Mutating a helical minibinder against a Pontibacter PepSY-like protein

The starting design is a 63-residue minibinder that lays two helices against a putative beta-lactamase-inhibitor-like PepSY-like domain-containing protein from Pontibacter.

Target: MKPTAIALLFLGSFLFACDNDDDVKPDDVPVAVKDTLVNTFPNAQNIEWDKKGEDYEADFDQDTVEYDALLNASGALLMHKYDIAEAALPEEVKASITQNYAGYRVDDAEVVDRAGALYYQVDLEKDNSEEKLVLSADGQAQTEIPYWE

Starting binder: PPSPVEIVSRLIVFERRILKRMRKNLREIDGDDEERRALQRMIADVKAFLRILRPILAALEAQ

The predicted pose of the binder on its target:
């Protein structure tokens, strides 16, 4: 990456990062929701809230790892996710990607905890193609579980 | 002083949050106009930067 391209990347990223007026303000998040978040993730930092239908999504980091949590308005934790390295994906998940998506690279890998059930989300890219998958630990694609953005 | 692992880890977190905000903004743009195309190119550039940072982090962690 040329130095000029790096400088343009940072400038553009900064301009778009300043567009957070659409976020839910903390005062508009129910106390029960905020209490559940801090009780579940006591080291959560840089918390940003968003409304997802009737639910609330928190975007935060904990111990240098990016997390998301989805809570209902009553303060129940519905699901959460966090980033992992590609190397930390289960071996059967990695094998499934290699077999079914030859030539794709893993741009993003996440663990999703849906009420105690673990799934793996991967964002795969090849040239101009992007594939977003939800897989169980045995490497099977979960076509009925929506990819959590 | 923060370690190189910590510095690169925090940079990756920062870039991923920027990427998430860019993708949110992209979903809010209607049509196939110049603004949408510019944001798509910037998303691609952030993704390319993350592809550089992740192996660097892995190499630092292996030390």
């Amino acid at each position: 990456m040329k130095p000029t391209a790096i400088a343009l990347l940072f400038l553009g990223s900064f301009l778009f990062a300043c567009d957070n007026d659409d976020d839910v303000k903390p005062d508009d998040v129910p106390v029960a929701v905020k209490d559940t978040l801090v009780n579940t993730f006591p080291n959560a930092q840089n918390i940003e809230w968003d409304k997802k239908g009737e639910d609330y999504e928190a975007d935060f980091d904990q111990d240098t790892v990016e997390y998301d949590a989805l809570l209902n308005a009553s303060g129940a934790l519905l699901m959460h996710k966090y980033d992992i390295a590609e190397a930390a994906l289960p071996e059967e998940v990695k094998a499934s990607i290699t077999q079914n998506y030859a030539g794709y690279r893993v741009d993003d890998a996440e663990v999703v905890d849906r009420a105690g059930a673990l799934y793996y989300q991967v964002d795969l890219e090849k040239d101009n193609s992007e594939e977003k998958l939800v897989l169980s630990a045995d490497g099977q694609a979960q076509t009925e579980i929506p990819y959590w953005e | 002083p923060p370690s190189p692992v910590e510095i690169v880890s925090r940079l990756i977190v920062f870039e991923r949050r920027i990427l998430k905000r860019m993708r949110k903004n992209l979903r809010e743009i209607d049509g196939d106009d110049e603004e949408r195309r510019a944001l798509q190119r910037m998303i691609a550039d952030v993704k390319a930067f993350l592809r550089i940072l992740r192996p660097i982090l892995a190499a630092l962690e292996a030390q």

Basic side chains on both binder helices meet the target's aspartates and glutamates, while hydrophobic ones rest on its N-terminal helix. All structures and binding effects here are computed, so treat them as plausible guesses rather than measurements. Each candidate mutates the baseline, meaning the best binder so far.

1. V13Y+R16N changes two helix 1 residues: V13 rests on target D61, and R16 forms salt bridges with target E66, D83, D108 and E110. Against the baseline, this variant loses on predicted affinity. It has no reliable pose, but neutral asparagine probably cannot replace arginine among those acids, and tyrosine may be too bulky.

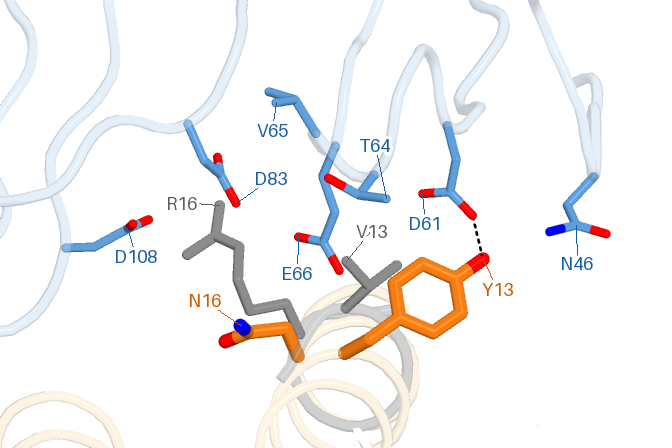
V13Y+R16N near target D61, E66, D83 and D108, with old side chains gray, new ones orange and target residues blue. Each close-up shows one of several predicted models, with close polar atoms joined by dashes; a bond that most other predictions lack is treated as absent in the text.

2. R17M+M42H replaces R17, which hydrogen-bonds to the target backbone at N46 and D59 and pairs with D61, and helix 2's M42, which lies on target G12 and F16. The pair greatly weakens predicted affinity. The binder cannot be placed with confidence. Methionine lacks arginine's charge and side-chain hydrogen-bond donors, a plausible cause, though M42H may contribute.

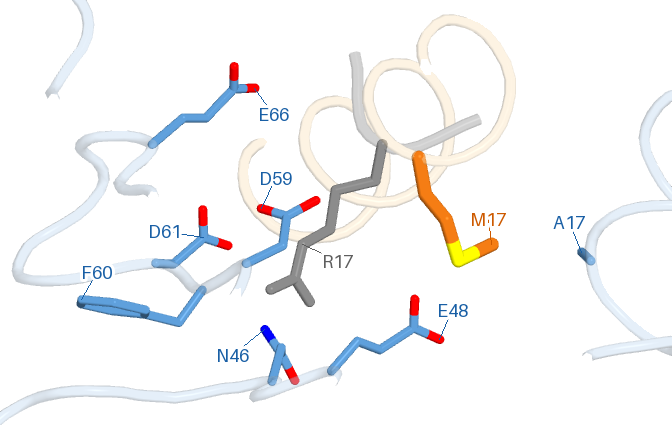
R17M near target N46, D59 and D61.

3. I18S+K24H+K47R alters I18, which touches target S13, and two lysines: K24 pairs with target D23 and D50, and K47 with target D107, E125 and E130. Compared with the baseline, it is predicted to reduce affinity. No dependable pose emerges. K47R keeps its charge, so I suspect the other two mutations more.

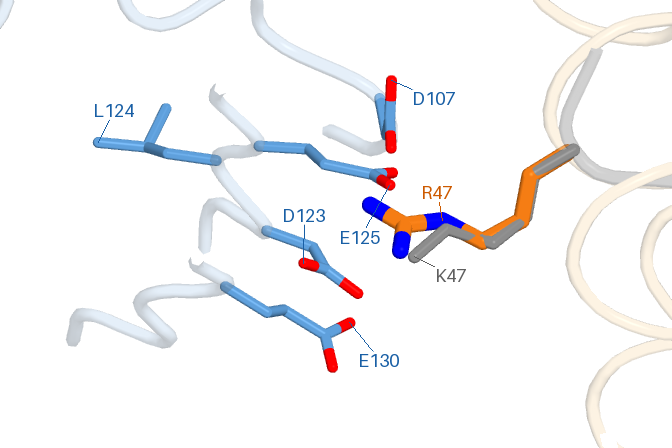
K47R laid onto the earlier design's pose, near target D107, E125 and E130.

4. R17K+K47T+R54Y changes the backbone-binding R17, the salt-bridging K47, and helix 2's R54, which engages target D108 and the backbone of target D107. Against the baseline, it loses heavily on modelled affinity. Its placement is uncertain. Two positive charges disappear, and lysine may not reproduce arginine's hydrogen bonds, but these effects cannot be separated.

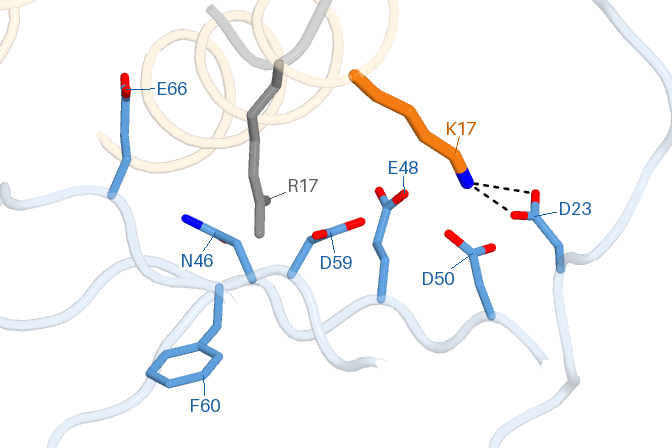
R17K near target N46, E48 and D59.

5. K20L+R23P+V46T replaces K20, paired with target D59 and D68, R23, paired with target D123 and E130, and V46, which touches target L9. The combination sharply weakens computed affinity. There is no trustworthy pose to inspect, but two bridging charges are gone, and proline probably distorts helix 1.

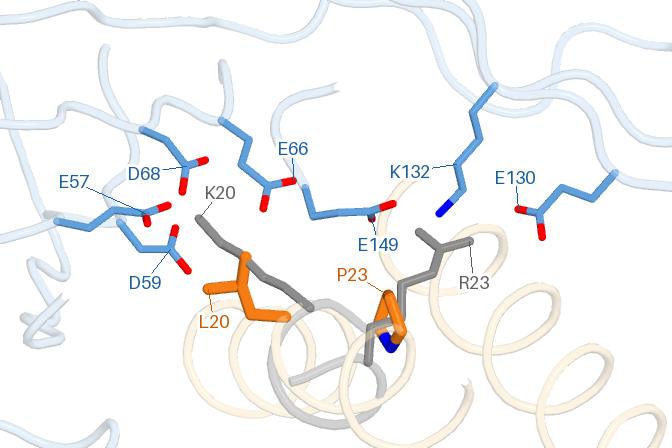
K20L+R23P near target D59, D68 and E130.

6. V13G+K24L+R51F changes V13 beside target D61, K24 beside target D23 and D50, and R51, which bridges to target D107 and E125 while lying against the like-charged R105. It is predicted to reduce affinity relative to the baseline. The pose is unresolved. Lost salt bridges and packing may outweigh any relief from repulsion.

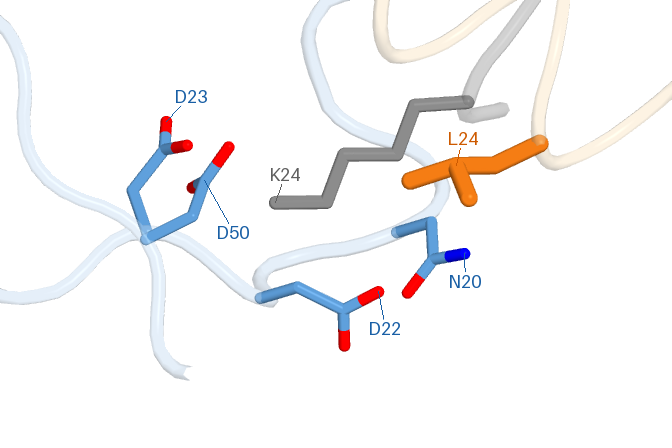
K24L near target D22, D23 and D50.

7. L11E puts an acid at a helix 1 position with no persistent target contact. Against the baseline, it wins by a wide margin on predicted affinity and is carried forward. E11 makes no lasting contact either, but binder V13 gains packing against target V65 and E66, and binder R17 gains a salt bridge to target E48. The benefit therefore looks indirect, perhaps a change in how the helix settles.

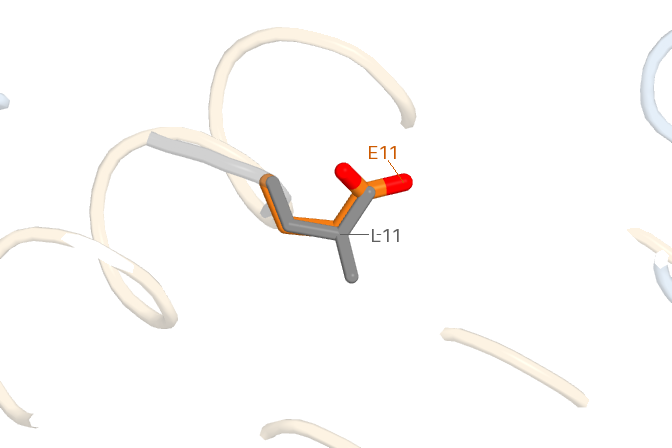
L11E, with no target residue close enough to draw.

8. E15N removes a charge from helix 1, again at a site without a stable target contact. It leaves predicted affinity about as it is and is not kept. N15 also stays clear of the target, which may explain the tie.

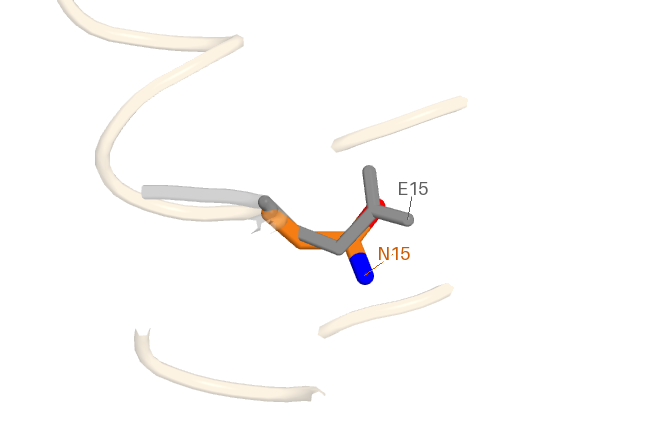
E15N, with no target residue within drawing range.

9. F14M+R17M replaces F14, which lies against target F10, and R17, whose backbone hydrogen bonds now come with salt bridges to target E48, D59 and D61. Compared with the baseline, it is predicted to reduce affinity greatly. No reliable pose results. R17M is shared with candidate 2, which strengthens the suspicion that this polar site needs arginine.

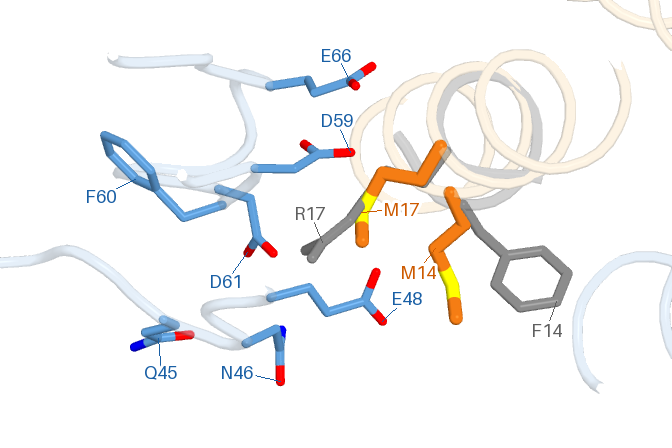
F14M+R17M laid onto the earlier design's pose, near target N46, E48, D59 and D61.

10. R16H+R54Y replaces two arginines that share target D83 and D108, with R16 also reaching target E66 and E110. Against the baseline, it loses badly on expected affinity. H16 keeps the packing and hydrogen-bonds to target D83, and Y54 rests on target A85, but neither forms a salt bridge. Binder R17 also loses some packing, and R23 its bridge to target E130. New packing by binder S9, V13 and K20 apparently cannot make up for the lost charge pairing.

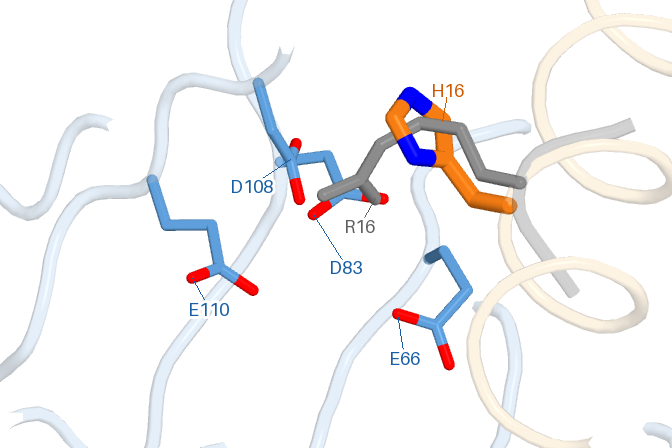
R16H near target E66, D83, D108 and E110.

11. K24E+L39D puts acids in place of K24, now paired with target D50, and L39, which touches target F16. The pair weakens predicted affinity. The binder adopts a different pose, in which neither new residue holds a contact. Carboxylates probably suit neither an acidic partner nor an aromatic one.

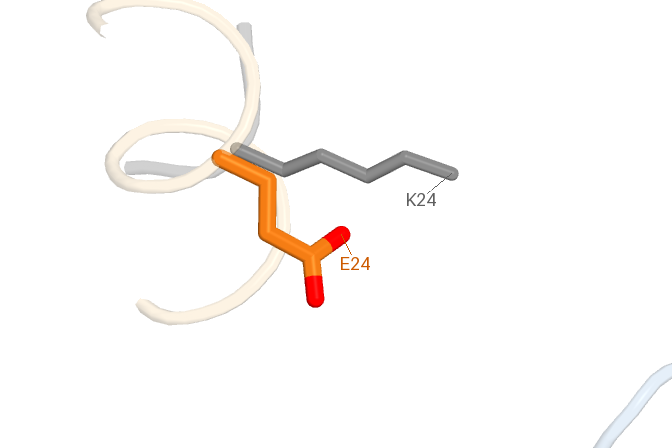
K24E with the old binder laid onto the new pose and no target residue close enough to draw.

12. M42G+I52E replaces two helix 2 hydrophobics, M42 on target G12 and F16, and I52 on target M1. It is predicted to enhance affinity and becomes the baseline. Neither new residue keeps a regular contact, while binder K24 gains a salt bridge to target D22. The old packing seems dispensable, though the contacts explain the gain only partly and neither mutation can be credited alone.

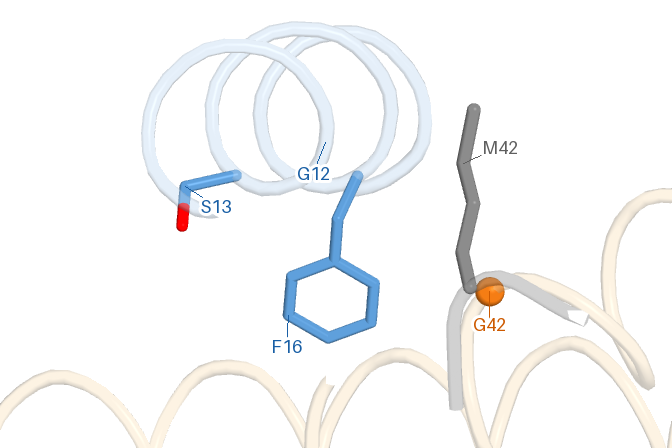
M42G near target G12, S13 and F16.

13. R16H+R17E+N25R changes the adjacent arginines on the target's acidic strands, along with N25, which only grazes target F16 and D19. Against the baseline, it loses heavily on computed affinity. The pose is uncertain. Reversing the charge beside target E48, D59 and D61 probably causes repulsion, on top of the likely loss of binder R16's bridges.

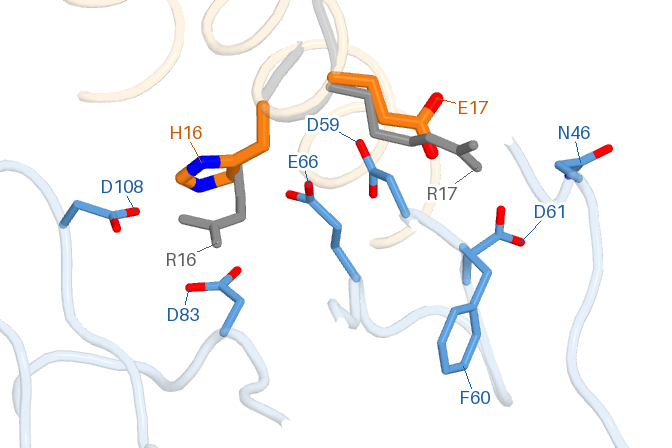
R16H+R17E laid onto the earlier design's pose, near target D59, D61, E66 and D83.

14. E35V+F49Q+L53I alters helix 2, where E35 sits near the like-charged target D19, F49 packs against target I6 and L9, and L53 has no consistent partner. The set greatly weakens predicted affinity. V35 just brushes target F16, Q49 scarcely reaches target L9, and I53 stays out of contact. Putting polar glutamine against a hydrophobic helix is the likeliest cause.

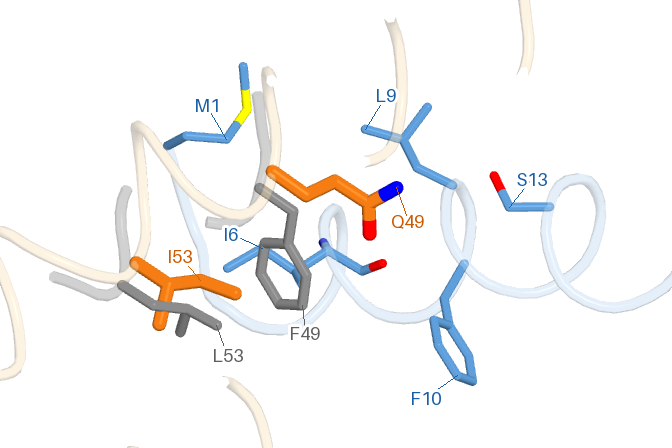
F49Q+L53I near target I6, L9 and F10.

15. E15N+M22F+F49I changes E15, now in faint contact with target L9 and S13, M22 on target F16, and F49 on target I6 and L9. Compared with the baseline, it is predicted to enhance affinity, and all three are kept. F22 lies against target F14 and A17, I49 meets target I6 and F10, and N15 skims that same F10. Binder V46 also gains target F10, while binder I18 leaves target S13. Since E15N alone tied on an earlier baseline, better hydrophobic fit from the other two is a reasonable inference.

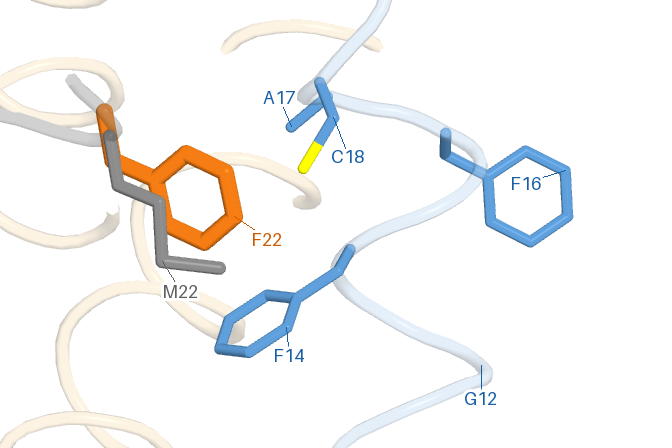
M22F near target F14, F16 and A17.

16. R17Y+R23N+R51Y replaces R17 in its network around target D59, R23 at target D123 and E130, and R51 at target E125 and R105. Against the baseline, it loses by a large margin on predicted affinity. No convincing pose is found, presumably because neutral side chains cannot sustain the salt bridges.

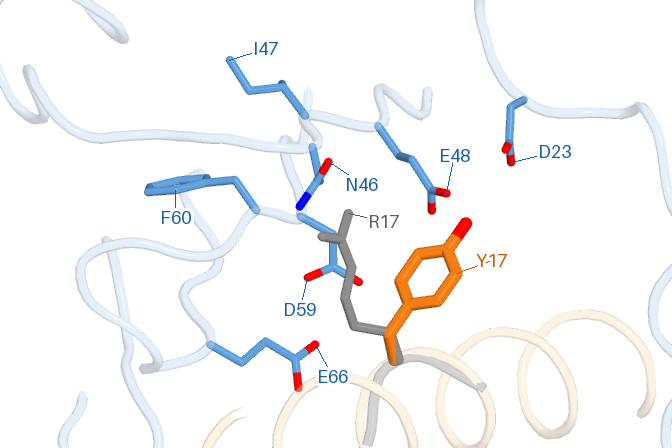
R17Y laid onto the earlier design's pose, near target N46, E48 and D59.

The best design is candidate 15, which carries L11E+E15N+M22F+M42G+F49I+I52E. It has a confidently modelled interface and is predicted to bind far better than the start.

Final binder: PPSPVEIVSREIVFNRRILKRFRKNLREIDGDDEERRALQRGIADVKAILRELRPILAALEAQ

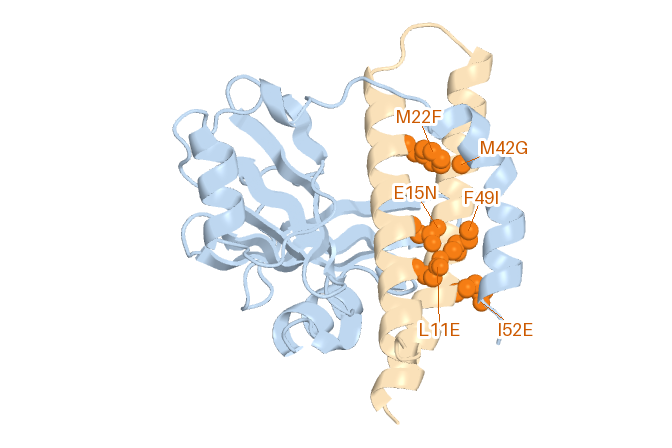
The final complex, with the target pale blue, the binder pale orange and side chains that differ from the start as orange spheres.

The predictions favor a binder that presents long, positive side chains to this target's acidic strands. On helix 1, that means R16 for target E66, D83, D108 and E110, and R17 for target E48, D59 and D61 and the nearby backbone. Every candidate that replaces R17 fares far worse, even with lysine, although none changes it alone. Binder K20, R21, R23 and K24 extend the charge pairing, as do K47, R51 and R54 on helix 2, while V13 supplies compact packing.

At the target's N-terminal helix, the predictions favor hydrophobic partners: binder I18, V46 and I49 around target F10, and binder F22 against target F14 and A17. They also favor glutamate at binder position 11, despite its lack of direct contact, and do not require bulky hydrophobics at 42 and 52. They argue against neutralizing or reversing the basic face, putting proline inside helix 1, or making position 49 polar, though each of these warnings rests on mutations tested in combination.